# Side-chain changes in a minibinder for a Bacillus Hsp90 activator homologue

The target was a Bacillus protein annotated as containing an activator of Hsp90 ATPase homologue 1/2-like C-terminal domain, and the binder was a 92-residue minibinder. All structures and effects on binding described here were estimated by computation, and none has been tested in an experiment.

Target sequence, possibly one domain of the protein: MSFAIEIVIKAPMDVVCDYIIEDEKIKEWNTFMIENRYPSNIDKENPRVGDKYISVQKVGKKILEAEVEILEYDTPHIISLGSEMKQGYSAMTYMLEEDEEGTALTLISEYEPSNFYYKIMYKLTGWISRGLAMEQMERLAECVETAYHKEV

Starting design: RRRRRRIRVIDLDGDGFFSSAESLLFMDFFDDIAEENDDPEDTFEEFVDEVNDYLDENDDDDGDYFDTAEFYERHKDYFSDALDEWKKLANQ

Predicted complex (target, then binder):
Amino acid sequence: MSFAIEIVIKAPMDVVCDYIIEDEKIKEWNTFMIENRYPSNIDKENPRVGDKYISVQKVGKKILEAEVEILEYDTPHIISLGSEMKQGYSAMTYMLEEDEEGTALTLISEYEPSNFYYKIMYKLTGWISRGLAMEQMERLAECVETAYHKEV
Amino acid sequence: RRRRRRIRVIDLDGDGFFSSAESLLFMDFFDDIAEENDDPEDTFEEFVDEVNDYLDENDDDDGDYFDTAEFYERHKDYFSDALDEWKKLANQ
Repeated sequence: MSFAIEIVIKAPMDVVCDYIIEDEKIKEWNTFMIENRYPSNIDKENPRVGDKYISVQKVGKKILEAEVEILEYDTPHIISLGSEMKQGYSAMTYMLEEDEEGTALTLISEYEPSNFYYKIMYKLTGWISRGLAMEQMERLAECVETAYHKEV
Repeated sequence: RRRRRRIRVIDLDGDGFFSSAESLLFMDFFDDIAEENDDPEDTFEEFVDEVNDYLDENDDDDGDYFDTAEFYERHKDYFSDALDEWKKLANQ
């Protein structure tokens, strides 16, 4: 199960990419993020495919800790992240290309339910996720554009 | 309002998904409600209420970009097949 969001952000790819990969910059637009926890064997400054870390997020009163694996890391063009949980497997891919007005960002979201029950539950809940993803991408774009144009 | 951004959703398989953690967290909300409620329609209604509470707590000062109560009422028929599938599963 998958969808894509395309959005144009009026800033260079390197600036947009920084707001996808740098934790403190991610917190400026991602309303769910609390922190990322990195094991001592991971070089946070030089991420590599296969590196795993813990994402800590909050929705309402619920806190979710999820192990995230880096699936692709070719900055500023591609970052792909995967996470396995009881409800299934989820993957998120950010693709950046140059655009006449700045950066064309494509977000690809994929989900494989772990069983038939969660497949049904996704039909009932996934519409919220889609709307929130669009809102988060709009927040990302506004955040990046505000920061970039203010400093330039 | 003049703020129009070019954003498009491309539905590759017909089912949307937010991010790796956030979507699974909303399923966890649903699952918690389903454990306490025997009726799928009541469970879904309560889930929509919890989502509305979440959106109200995390809304900026700008008000709603997405009216979940209106969306629910306008799209009730969207969910009928999924609820029917769940009712069949629950009654097996």

In the starting model, a short binder strand paired with the target's edge strand around Ala4 and Glu6. The following loop and first helix lay between the target's sheet and its helical stretch from Tyr117 to Met134. The binder's second and third helices covered that stretch around Leu124, Trp127 and Ile128. Each variant was made from the best design so far, called the current lead, and compared with it. Changed residues always belong to the binder.

1. Phe17Met + Phe66Leu replaced two aromatic loop residues. Phe17 had rested against target Tyr122 and hydrogen-bonded to it through the backbone, while Phe66 had touched target Trp127. The pair was predicted to destabilize the complex, and the starting design remained the lead. The variant could not be placed reliably, so its contacts are unknown. Flat rings may suit these aromatic partners better than aliphatic chains do, but neither change was tested alone.

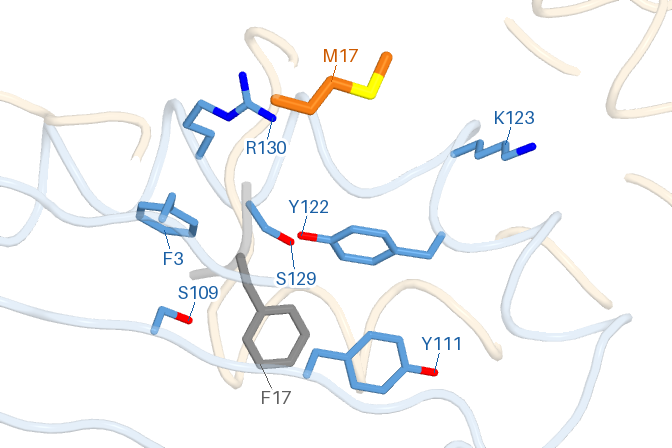
Phe17Met near target Tyr122 and Lys123, with the old side chain in gray, the new one in orange and target residues in blue. These views use one predicted model apiece and draw its polar contacts as dashes; the text counts only contacts that most of the models share.

2. Gly16Trp + Phe17Tyr altered neighbors in the loop after the binder's strand. Gly16 had only grazed target Phe3 and Arg130, and Phe17 lay against Tyr122. This variant was predicted to destabilize the complex and was set aside. No dependable binding arrangement emerged. Replacing glycine with a bulky indole can strain a loop, and tyrosine's hydroxyl needs room and a polar partner, so either change could have been responsible.

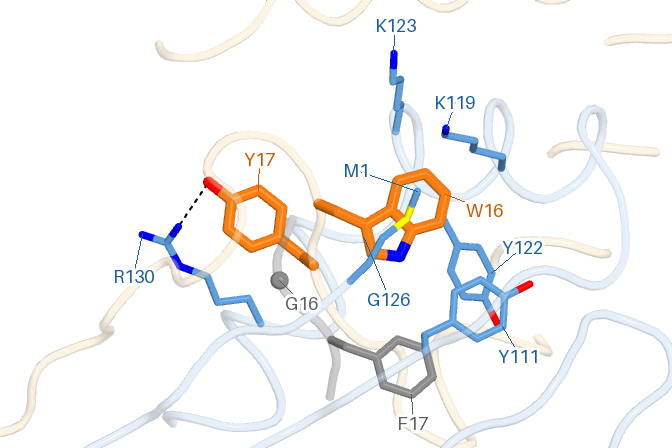
Gly16Trp and Phe17Tyr with target Tyr122, Gly126 and Arg130.

3. In Ser20Trp + Phe47Leu, the loop serine had been in marginal contact with target Ser90 and Met92, and the second-helix phenylalanine had leaned on target Thr125. The prediction was a destabilized complex, so the lead stood. The variant's position on the target was uncertain. Tryptophan may have been too large for the space beside the sheet, or leucine too small to replace the ring.

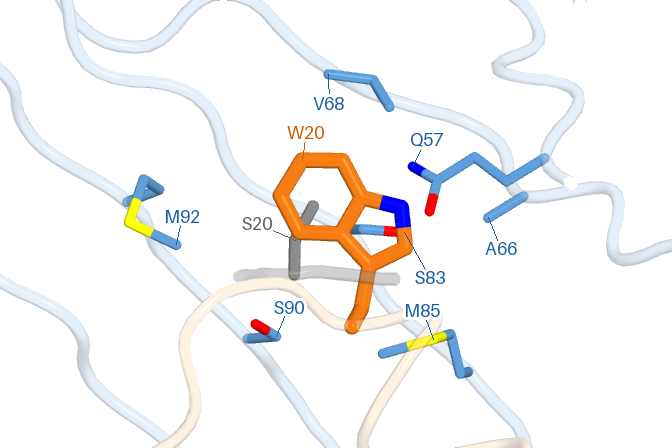
Ser20Trp beside target Met85, Ser90 and Met92.

4. Phe26His changed a first-helix residue that had sat among target Val59, Ile128 and Leu132. It was predicted to destabilize the complex and was not kept. Again there was no trustworthy model of the bound state, but here only one residue differed. All these target neighbors are hydrophobic, and a smaller, polar imidazole would probably give up its water there with little in return.

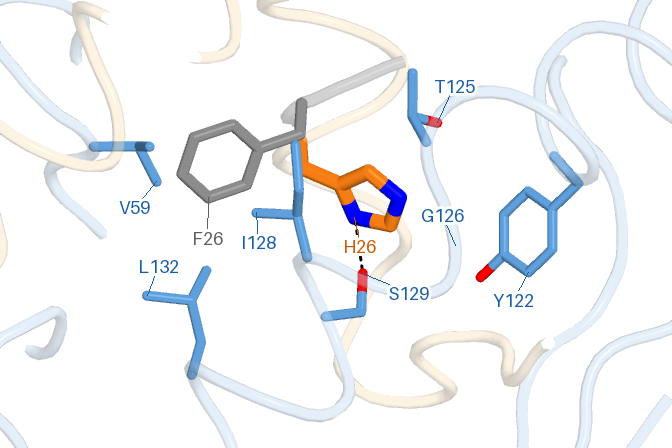
Phe26His among target Val59, Ile128 and Leu132.

5. Ser19Phe + Asp28Met replaced a loop serine that had just brushed target Ser90 and Met92, and a first-helix aspartate that had formed salt bridges with target Lys62 and Lys86. Together they were predicted to stabilize the complex greatly, and this variant became the current lead. Phe19 nestled against target Met85, Ser90, Tyr111 and Tyr122, with a backbone hydrogen bond to Ser109. Met28 lay along Lys62 and Leu64. Filling a largely hydrophobic pocket and adding nonpolar contact beside it plausibly outweighed the lost salt bridges, though the credit cannot be divided. The whole binder also shifted, and its Leu12 lost a backbone hydrogen bond to target Ser2. Later variants therefore began from somewhat different contacts.

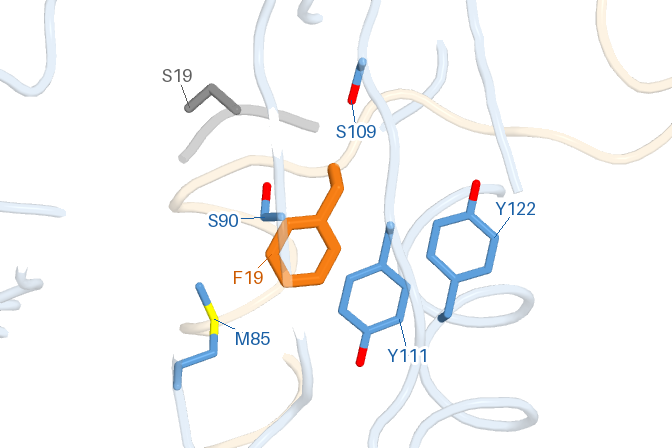
Ser19Phe with target Met85, Ser90, Ser109, Tyr111 and Tyr122.

6. Asp13Phe + Phe79Tyr involved a loop residue touching target Met1 and Ser2, and a third-helix residue touching target Leu124. A large destabilization was predicted, and the pair was dropped. Phe13 scarcely reached Ser2, and Tyr79 kept no consistent hold on the target. Binder Phe18 also lost target Leu132, although hydrogen bonds to Ser129 appeared elsewhere. The new phenylalanine seemingly found no pocket, and the added hydroxyl may have been unwelcome near Leu124.

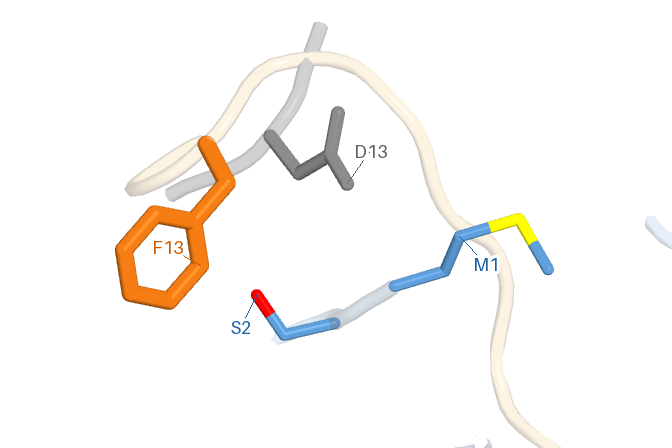
Asp13Phe beside target Met1 and Ser2.

7. Glu22Gln removed a charge from the first helix, where the glutamate had touched target Phe32 and Leu132 and hydrogen-bonded to Ser129. This change was predicted to stabilize the complex and was carried forward into a new lead. Gln22 kept the hydrogen bond and the Leu132 contact, but no longer touched Phe32. Elsewhere, binder Phe66 and Glu70 gained contact with target Trp127, while binder Arg3 lost a salt bridge to Glu142. A neutral amide is likely easier to bury beside hydrophobic residues than a carboxylate, and it can still bond to serine.

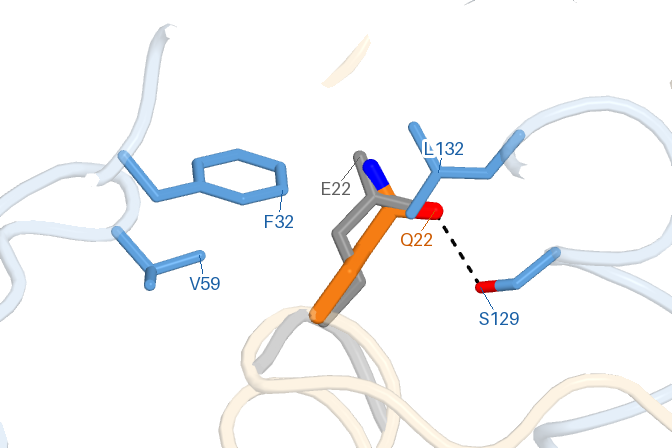
Glu22Gln with target Phe32, Ser129 and Leu132.

8. Trp86Leu shrank a third-helix side chain that had rested on target Tyr117. The complex was predicted to be strongly destabilized, and the tryptophan stayed. Leu86 still touched Tyr117 and also reached Ile120, so local contacts do not explain the result. Farther away, binder Phe19 lost target Met85, Phe18 lost Leu132, and Gln22 lost its hydrogen bond to Ser129. The large indole may have helped hold the binder in the position those interactions required.

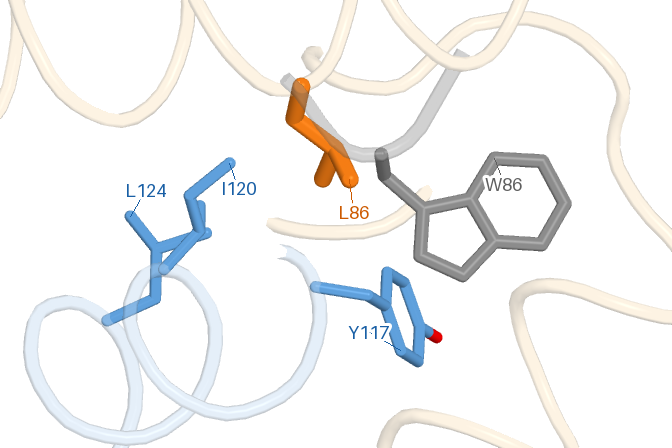
Trp86Leu with target Tyr117, Ile120 and Leu124.

9. Leu12Phe + Tyr72Phe changed a loop residue and a third-helix residue, neither of which had touched the target consistently in the current lead. The combination was predicted to destabilize the complex and was discarded. Phe12 reached target Ser2 and Ala4, while Phe72 stayed clear of the interface. However, binder Phe66, Glu70 and Arg74 all lost target Trp127. New contact with small residues at the sheet's edge apparently did not repay that loss, and which change caused it is unclear.

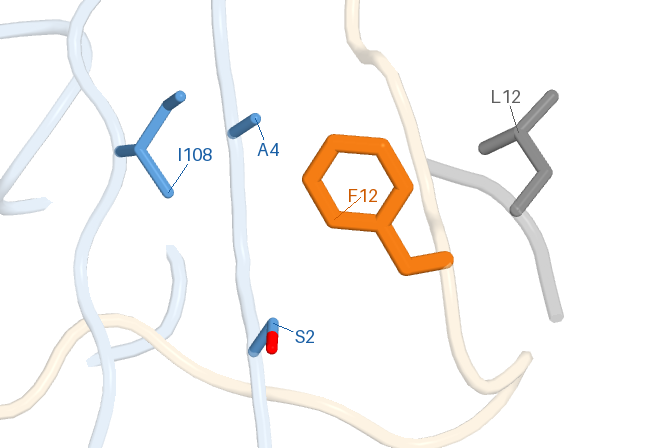
Leu12Phe near target Ser2 and Ala4.

10. Phe26Leu + His75Arg came next. Phe26 had been touching target Thr125 and Ile128, and His75, in the third helix, had been touching Leu124 and Trp127. These changes were predicted to destabilize the complex, leaving the lead as it was. Both new residues kept the same partners, but binder Glu70 and Arg74 came away from Trp127. Together with Phe26His, this suggests that position 26 prefers a full-sized hydrophobic ring, although the arginine could account for the loss here.

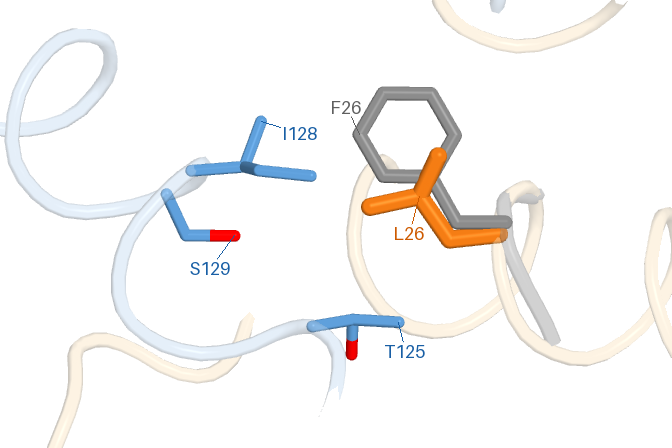
Phe26Leu with target Thr125, Ile128 and Ser129.

11. Phe17Ser removed a ring that in the current lead spanned target Tyr122, Lys123, Gly126 and Trp127, with its backbone hydrogen-bonded to Tyr122. The predicted destabilization was large, and Phe17 was retained. Ser17 preserved the hydrogen bond and still touched Tyr122 and Gly126, but lost Lys123 and Trp127. Binder Gln22 also lost its bond to Ser129. A glycine leaves a hollow on a helix surface, and phenylalanine probably filled the one at Gly126. The earlier methionine and tyrosine variants agree with a specific fit here, though each carried a second change.

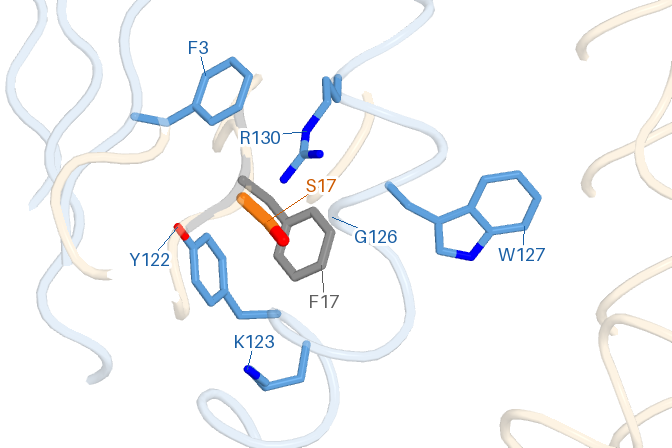
Phe17Ser with target Tyr122, Lys123, Gly126 and Trp127.

12. Phe30Ile + Leu89Ile put isoleucines in the first and third helices. Phe30 had met target Tyr117 and Met121, and Leu89 had also met Tyr117. The variant was predicted to destabilize the complex severely and went no further. Its binding geometry was too uncertain to read contacts from. Isoleucine branches close to the backbone and is less suited to helices than leucine, so hydrophobicity alone may not have preserved the fit around Tyr117.

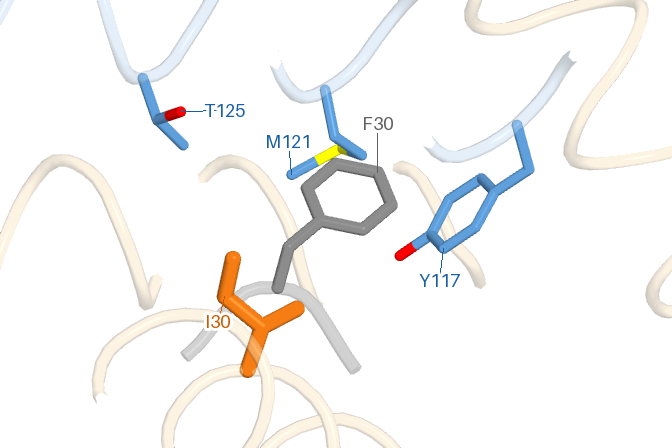
Phe30Ile near target Tyr117, Met121 and Thr125.

13. Glu85Arg reversed the charge of a third-helix residue lying against target Phe116 and Tyr117. Predicted to destabilize the complex markedly, it was not adopted. Arg85 kept only Phe116, and binder Glu70 lost target Trp127. Electrostatics may have contributed, since this target helix carries Lys123, which had formed a salt bridge with Glu85 in the starting design. That bridge was absent from the current lead, however, so the explanation is tentative.

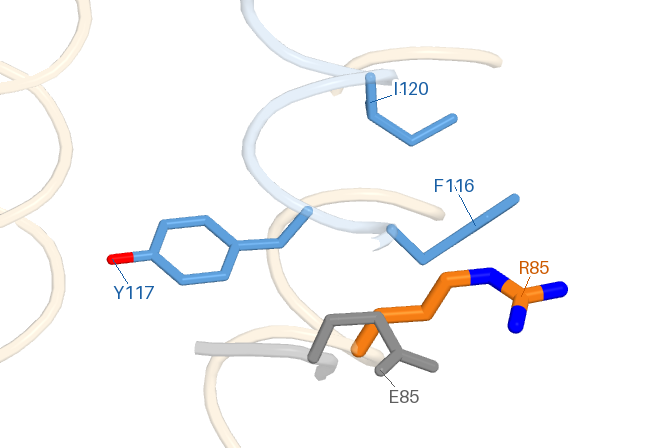
Glu85Arg beside target Phe116, Tyr117 and Ile120.

14. Phe71Glu + His75Arg altered the third helix where both residues had covered target Leu124 and Trp127, with Phe71 also reaching Ile128. A strong destabilization of the complex was predicted, so neither change was kept. Glu71 had no lasting contact with the target. Arg75 kept the histidine's partners and added a hydrogen bond to the Leu124 backbone. Swapping a ring for a carboxylate on this hydrophobic patch is the likelier cause, but His75Arg was never tested alone.

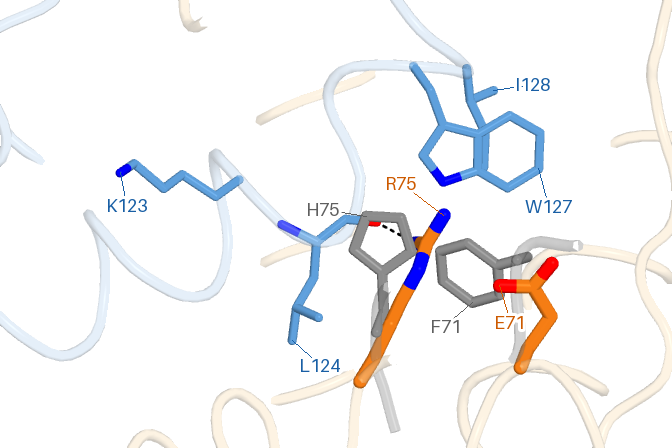
Phe71Glu and His75Arg with target Leu124, Trp127 and Ile128.

15. Arg6Gly removed the side chain just before the binder's strand. Arg6 had touched target Ile7, formed a salt bridge with Glu145 and made a backbone hydrogen bond with Val8. The change was predicted to leave the stability of the complex about the same, and the lead was kept. Gly6 merely skimmed target Glu6, while binder Asp13 gained a hydrogen bond to Ser2. The arginine's interactions were probably worth little at this edge of the interface, or were offset by the new bond.

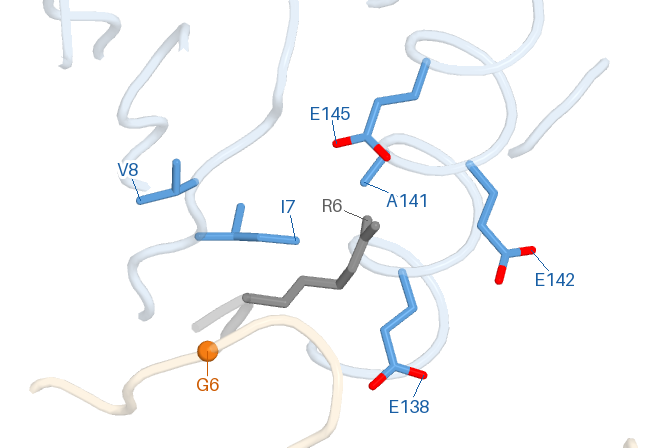
Arg6Gly near target Ile7, Val8 and Glu145.

The best design overall was variant 7, carrying Ser19Phe + Asp28Met + Glu22Gln. It was predicted to form a much more stable complex than the starting design, with a confidently modeled interface.

Final design: RRRRRRIRVIDLDGDGFFFSAQSLLFMMFFDDIAEENDDPEDTFEEFVDEVNDYLDENDDDDGDYFDTAEFYERHKDYFSDALDEWKKLANQ

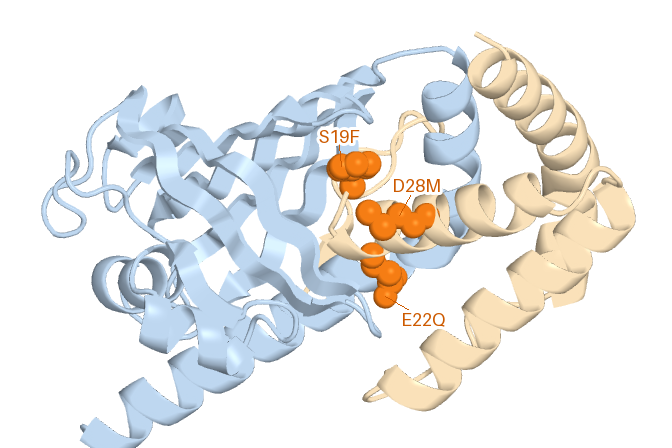
The final complex, with the target in pale blue, the binder in pale orange and the side chains that differ from the start as orange spheres.

For this target, the predictions favor a binder that covers the hydrophobic surfaces of the Tyr117 to Leu132 stretch and reaches the sheet beside it. Single changes supported phenylalanine at binder position 17 over target Gly126, phenylalanine at 26 near Ile128, and tryptophan at 86 against Tyr117. They also supported a neutral hydrogen-bonding side chain at 22 beside Ser129, and glutamate over arginine at 85. Paired changes favored Phe19 in the pocket lined by target Met85, Tyr111 and Tyr122, together with Met28 near Leu64. Less directly, they favored keeping binder Phe30 near target Tyr117, and Phe66, Phe71 and Phe79 around Leu124 and Trp127. Strand pairing with target Ala4 and Glu6 persisted in the final model, whereas binder Arg6 appeared dispensable. The predictions argue against shrinking the interface rings, putting polar or charged groups on hydrophobic patches, and adding bulk where no pocket awaits it.